How does a small helical protein grip a surface where greasy side chains lie among charged ones? That is the problem posed by this site on DNA polymerase III subunit chi from Gammaproteobacteria, where strands and a helical stretch offer both kinds of chemistry to an 85-residue minibinder. Nothing here is measured in a laboratory; structures and outcomes alike are computed.

Target sequence: MTQVEFYIMEDERPRAAFRHSVALIQKAFQSNRKVFIHTESKRDAEAMDEILWTQDPSSFLPHTLHGDAPGINAPIEIGYGELPSLRPDILINLTSEVPHFHGQFERLIEFVCGDEERKEKARERFKFYRDRGYPLQHYKVES

Starting binder: MRRRRRSRRDIEEFEELAEMSDEEAIAAMADIDAEEFVDMAADYADAGGDEGDIQELLFIYRVYHPDASEAIEEFQAVLRERRRR

In silico complex, binder last:
């Protein structure tokens, strides 16, 4: 059953969750796991793509943008509202809503960050998973 | 008031939090420190309280009280150990 993990961010700056997800993606890649990064818009997907290229320039994380091309077989895929083209092991949710395909992964990673509206949305997502019996964990991210 | 057992009052208060709207619970939690909140959660768990309620209230408390993270993690480890039986 999908394990749902909520990362509670102290950092309130824009895209703190995107930056933190890089470390999670690196660890997943090193463990031969496939990752789908679910974003809210093409703009957010492109921002995540840029972050992956630039945050650790000595590290090469093979990834593709879903929906721009059939970038098949990359272990890391970034999408915005569409189904993953691979069957990923891990979903990283960088949106404010529960993904329509929420029950299909080894792990589903959620973030709590930003203003009260975003926190409220995160509480709604937590309750959604709790009501459906998903195993839930939560962690503080300090920096 | 000395005659009342703390654990009964803690259980009732935790049940009340679980029945509130999120906004009401958040406001009520502002006056409860981390040690007190975890003690309330522990008493509720010992009384056979619903684990879903416990999990949800721990999450909400932690979102608004990030300094409580160590206390909550210690409590969750205790709950996990109990479940292995």
């Amino acid at each position: 059953m999908t394990q749902v993990e909520f990362y509670i961010m102290e950092d309130e700056r824009p895209r703190a969750a995107f930056r933190h997800s890089v470390a999670l993606i690196q660890k997943a890649f090193q463990s031969n796991r496939k990752v789908f990064i679910h974003t809210e818009s093409k703009r957010d997907a492109e921002a995540m793509d840029e972050i992956l290229w630039t945050q650790d320039p000595s590290s090469f994380l093979p990834h593709t943008l879903h929906g721009d091309a059939p970038g098949i077989n990359a272990p890391i895929e970034i999408g915005y509202g569409e189904l993953p083209s691979l069957r990923p092991d891990i979903l990283i949710n960088l949106t404010s809503e529960v993904p329509h395909f929420h029950g299909q992964f080894e792990r589903l990673i959620e973030f709590v960050c930003g203003d009260e509206e975003r926190k409220e949305k995160a509480r709604e997502r937590f309750k959604f998973y709790r009501d459906r019996g998903y195993p839930l964990q939560h962690y503080k991210v300090e920096s | 008031m000395r005659r009342r057992r703390r654990s009964r009052r803690d259980i009732e208060e935790f049940e009340e939090l679980a029945e509130m709207s999120d906004e009401e619970a958040i406001a009520a939690m502002a006056d409860i420190d981390a040690e007190e909140f975890v003690d309330m959660a522990a008493d509720y768990a010992d009384a056979g309280g619903d684990e879903g309620d416990i999990q949800e209230l721990l999450f909400i408390y932690r979102v608004y009280h990030p300094d409580a993270s160590e206390a909550i993690e210690e409590f969750q480890a205790v709950l996990r150990e109990r479940r292995r039986r």

Each trial makes substitutions in the best binder so far, called the parent sequence, and is compared with it.

Would R62K disrupt binding to the target? No, predicted binding looks undisturbed. In the binder's helix 4, lysine keeps arginine's contact with target I8 and its hydrogen bonds to target H138, though it loses touch with Y139. One long, positive side chain apparently stands in for the other. The parent sequence keeps R62.

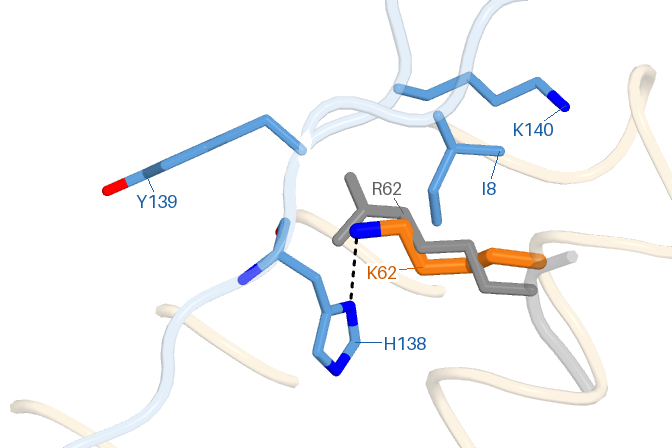
R62K beside target I8, H138, Y139 and K140, with the old side chain gray, the new one orange and target residues blue. Only one of the repeated predictions is pictured each time, with dashes for its possible hydrogen bonds; some don't hold up in repeat predictions, and the text doesn't count them.

What affinity change is expected for D53Y+Q55W+V63M? A large predicted decrease, so the set is dropped. All three lie in helix 4. Tyrosine replaces a salt bridge to target R130 with simple contact, tryptophan settles against target Q137 and H138, and methionine leaves target I8 while reaching R123. Lost charge pairing or added bulk could be responsible, but no single substitution can be blamed.

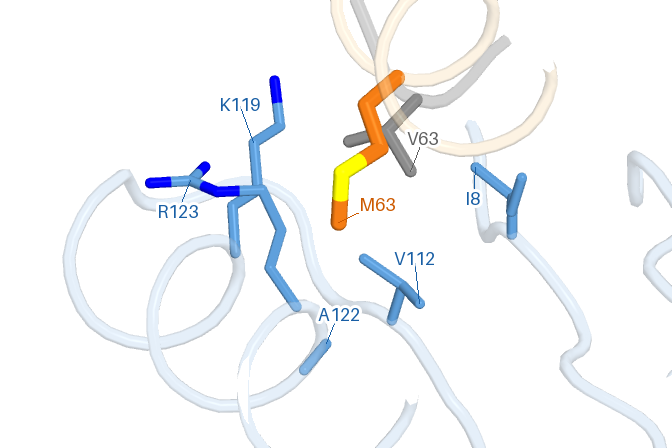
V63M among target I8, V112, K119, A122 and R123.

Which word fits the binding of F59I+S69W+Q76L, stronger or weaker? Far weaker, by prediction. In the parent sequence, F59 of helix 4 nestles among target F6, I8, V112, R123, F126 and H138. In helix 5, S69 touches target K140 and Q76 hydrogen-bonds to target H138. The variant cannot be placed reliably, so its contacts are unknown, and all three substitutions are discarded.

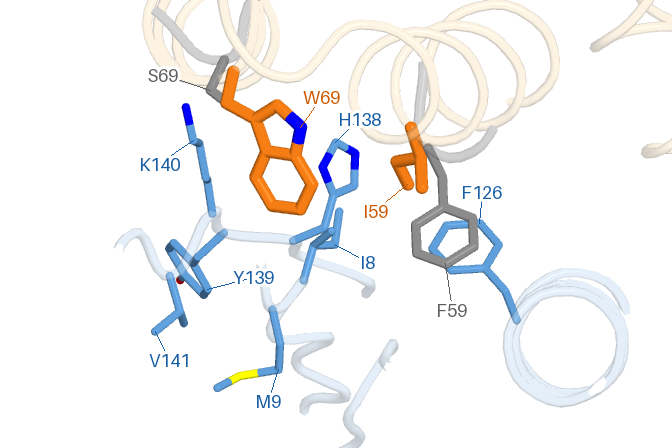
F59I and S69W laid onto the parent sequence's pose, near target I8, F126, H138 and K140.

Is a colleague justified in thinking that E56L binds more poorly than the parent sequence? No, it is predicted to bind more strongly, and it is carried forward. The helix 4 glutamate rests on target F126 and forms a salt bridge with R130. Leucine gives up that bridge and lies against target F126 and K127, while binder D22 gains a bridge to K127. A nonpolar side chain probably suits the aromatic ring and the lysine's hydrocarbon stem better.

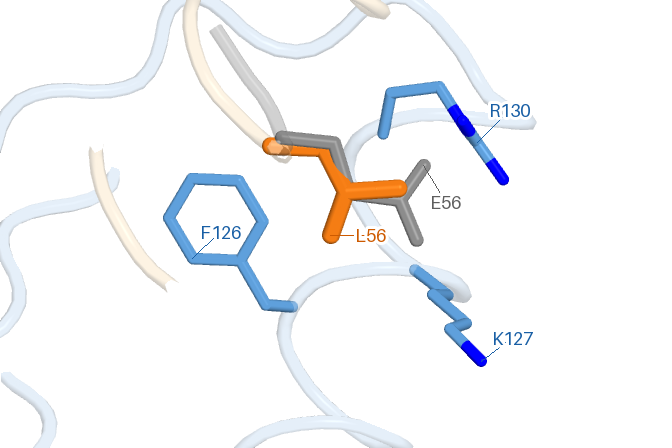
E56L beside target F126, K127 and R130.

A quick check on F59D: gain, loss or wash? A large predicted loss, so F59 stays. No dependable placement emerges for the variant. Aspartate would replace a broad ring with a short, charged group among target F6, V112 and F126, which likely sacrifices packing and strips water from a charge.

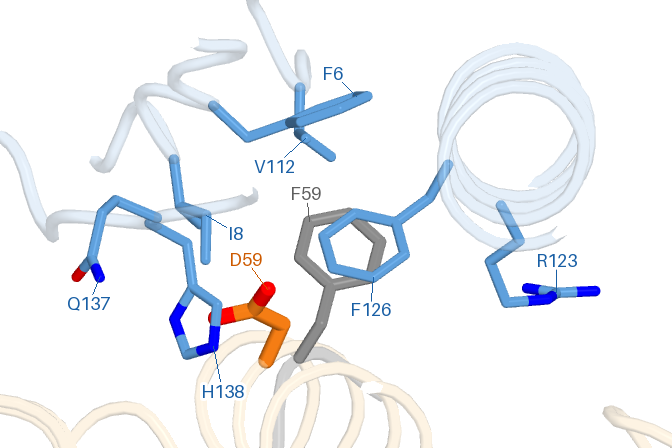
F59D laid onto the parent sequence's pose, among target F6, I8, V112, F126 and H138.

Would Q55S+Y64E+R80E disrupt binding? No, it enhances predicted binding, and all three substitutions join the parent sequence. Serine stays against target F126 but lacks glutamine's hydrogen bond to H138. E64, in helix 4, exchanges tyrosine's hydrogen bonds to target E116 and R123 for a salt bridge to K119, despite the nearby negative charge of E116. In helix 5, E80 loses arginine's hydrogen bond to target Q137. These contacts do not reveal where the gain comes from.

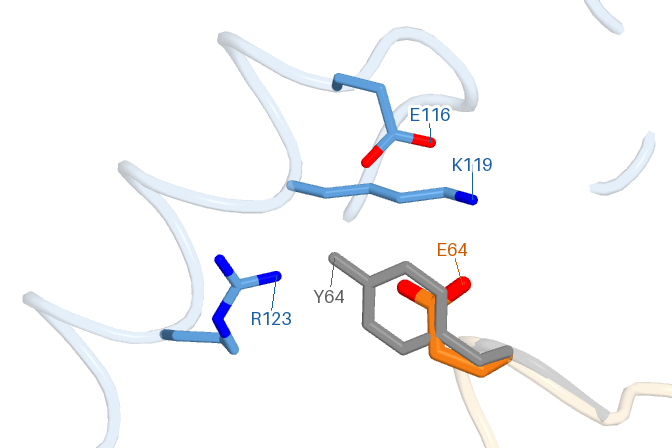
Y64E beside target E116, K119 and R123.

How is affinity expected to change with E64I? It is predicted to decrease, and E64 is retained. Isoleucine gives up the salt bridge to target K119 and finds no lasting contact in return, while binder V63 also slips off K119. This charged edge of the site seems to favor a side chain capable of polar bonds.

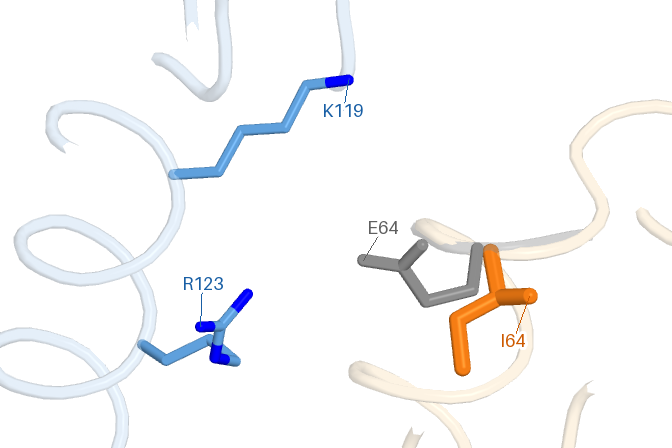
E64I beside target K119 and R123.

Is binding stronger or weaker with V63D? Much weaker in the prediction, so V63 remains. Valine touches target I8, V112 and K119. Aspartate forms a salt bridge with K119 but leaves both nonpolar partners, and binder E64 loses its own bridge to that lysine. The variant apparently pays in hydrophobic packing merely to relocate a charge pair.

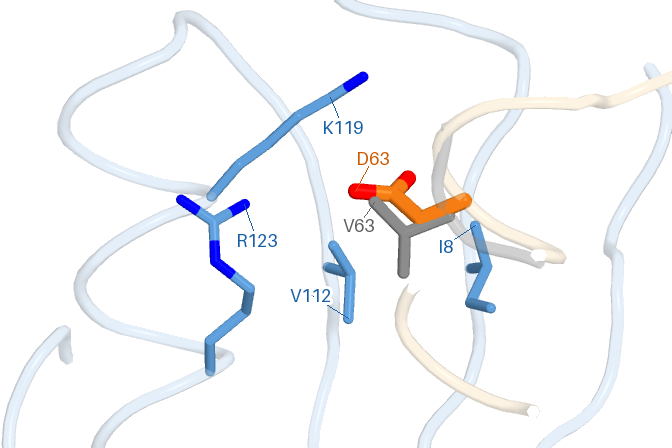
V63D among target I8, V112, K119 and R123.

Is it true, as a colleague suspects, that E64Y binds less well than the parent sequence? No, modelled binding is comparable, and E64 stays. Tyrosine trades the salt bridge to target K119 for packing against E116 and K119 and hydrogen bonds to E116 and R123. The two arrangements seem equivalent, suggesting that the earlier gain owes more to Q55S, R80E or both.

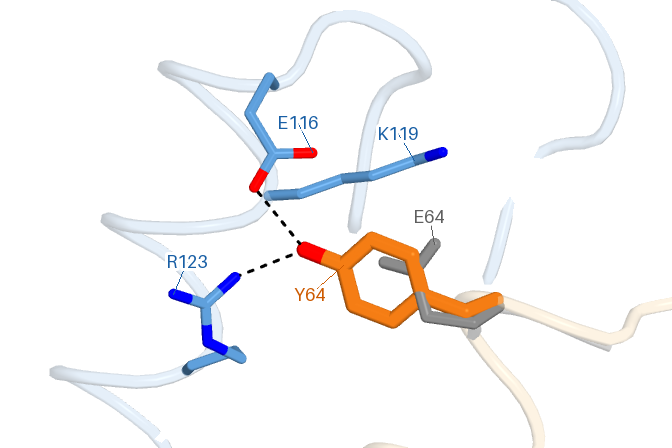
E64Y beside target E116, K119 and R123.

Is D22L a gain, a loss or a wash? A predicted loss, and it is not kept. From helix 2, aspartate forms salt bridges with target R123 and K127. Leucine touches both, along with target E124, but cannot pair with their charges, and binder E64 loses its bridge to target K119. Charge pairing appears more useful here than added packing.

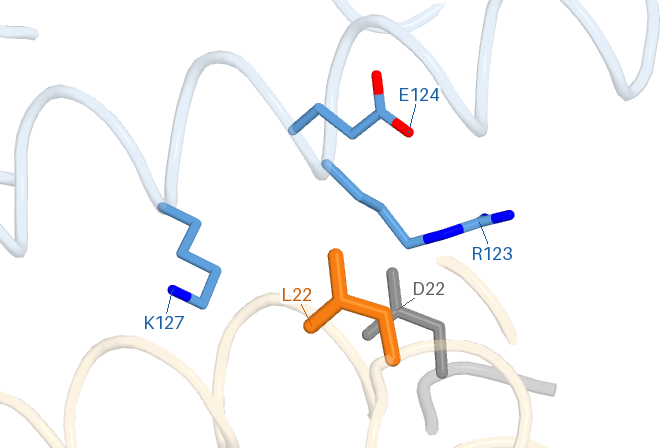
D22L beside target R123, E124 and K127.

Would S55F disrupt binding? Yes, computed binding weakens, so S55 stays. Phenylalanine touches target F126 as serine does and adds a backbone hydrogen bond to target H138, but binder Q76 loses its bond to that histidine. The ring may unsettle its neighbors, although other contacts are gained and the cause remains unclear.

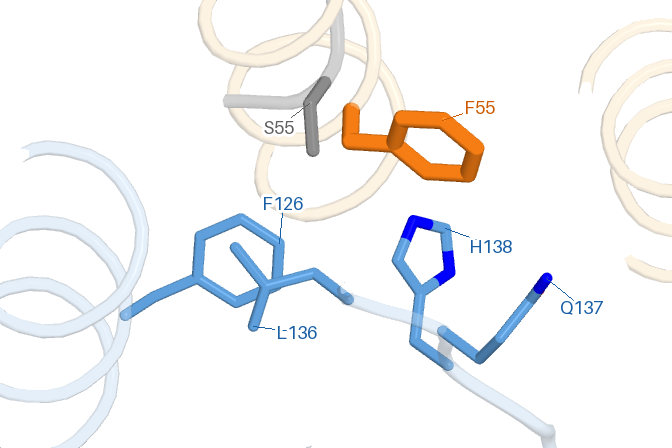
S55F beside target F126, L136, Q137 and H138.

What is the expected affinity change for F59N? A steep predicted decrease, leaving the parent sequence unchanged. As with aspartate, the variant has no trustworthy position on the target. Asparagine is neutral, so charge alone cannot explain both results; losing the large hydrophobic ring is the likelier common cause.

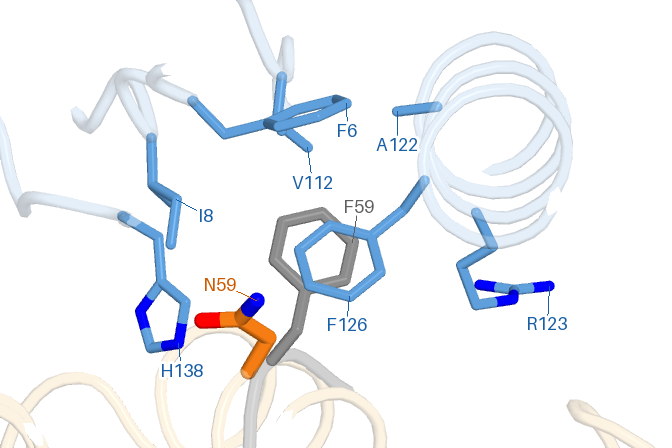
F59N laid onto the parent sequence's pose, among target F6, V112, A122, F126 and H138.

Stronger or weaker: which describes binding with R62H? Stronger, by prediction, and H62 enters the parent sequence. Histidine keeps arginine's contacts with target I8, H138 and Y139 and still hydrogen-bonds to H138, though no longer to its backbone. Binder P66 now reaches target E10, and binder E73 meets target Y139 and the backbone of K140. The shorter side chain may let the neighboring loop and helix 5 settle closer.

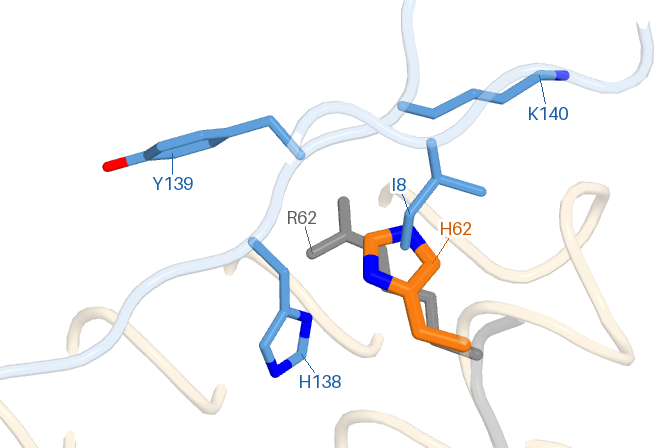
R62H beside target I8, H138, Y139 and K140.

A colleague expects F59I to bind more poorly than the parent sequence; do the predictions agree? Yes, they show far weaker binding, and F59 is kept. Isoleucine still touches target F126 and H138 but loses F6, V112, A122 and R123. Being hydrophobic is evidently not enough, and the ring's reach and flat shape probably matter too. This substitution could account for much of the loss with F59I+S69W+Q76L.

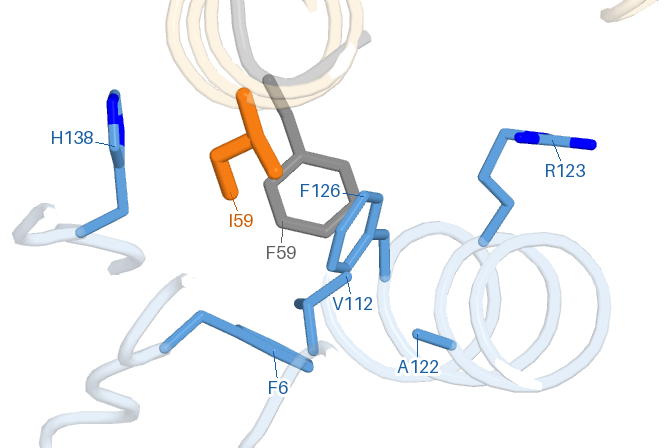
F59I among target F6, V112, A122, R123, F126 and H138.

With H62 in place, is E64Y a gain, a loss or a wash? A predicted wash, so E64 remains. Tyrosine again swaps the salt bridge to target K119 for packing and for hydrogen bonds to target E116 and R123. This supports the idea that either way of engaging these charged residues will serve.

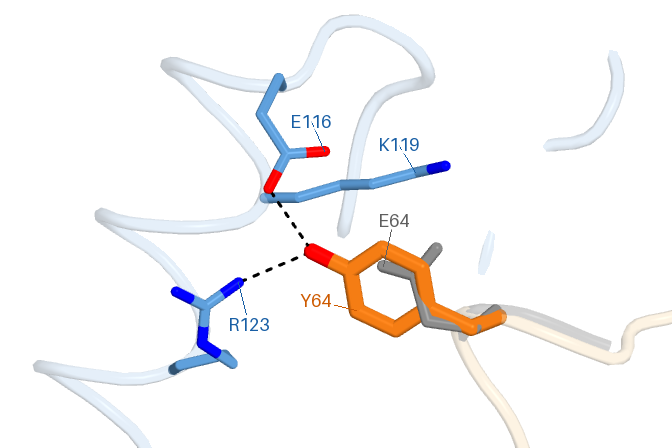
E64Y near target E116, K119 and R123.

Would H62Q disrupt binding? No, modelled binding is about the same, and H62 stays. Glutamine preserves the contact with target I8 and the hydrogen bond to H138. It loses target Y139, and binder P66 leaves target E10 and K140, so those contacts seem dispensable and are unlikely to explain the benefit of R62H.

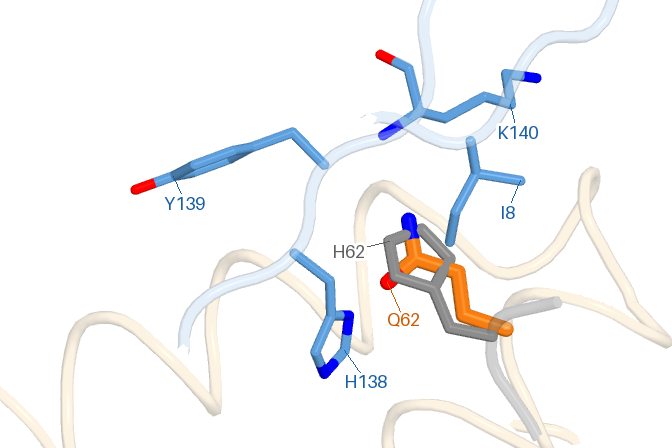
H62Q beside target I8, H138, Y139 and K140.

The best design overall carries Q55S+E56L+R62H+Y64E+R80E. It is predicted to bind far better than the starting binder, and its interface is modelled with confidence.

Final binder: MRRRRRSRRDIEEFEELAEMSDEEAIAAMADIDAEEFVDMAADYADAGGDEGDISLLLFIYHVEHPDASEAIEEFQAVLEERRRR

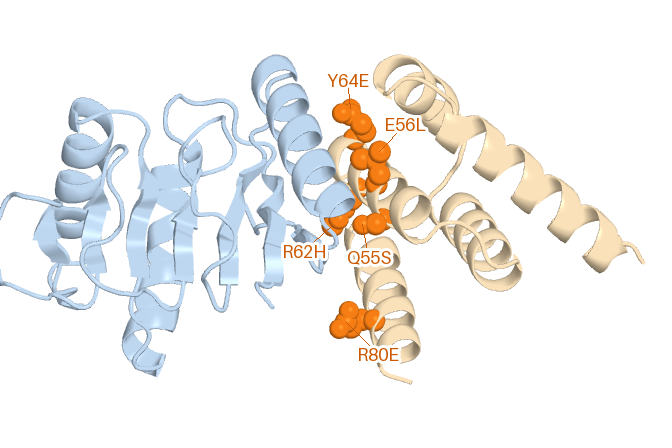
The final complex, with the target pale blue, the binder pale orange and side chains that differ from the start as orange spheres.

The predictions favor a binder whose helix 4 presents a hydrophobic center: phenylalanine at 59 reaching target F6, V112 and F126, valine at 63 against target I8 and V112, and leucine at 56 on target F126 and K127. Around that center they favor polar side chains. These are aspartate at 22 for target R123 and K127, histidine or glutamine at 62 to hydrogen-bond with target H138, and glutamate or tyrosine at 64 beside target K119. Serine at 55 and glutamate at 80 belong to the favored design, though their separate shares of the gain are unresolved. The predictions argue against smaller replacements for F59, whether polar or greasy, and against aspartate at 63, a bulky ring at 55 and purely hydrocarbon side chains at 22 or 64.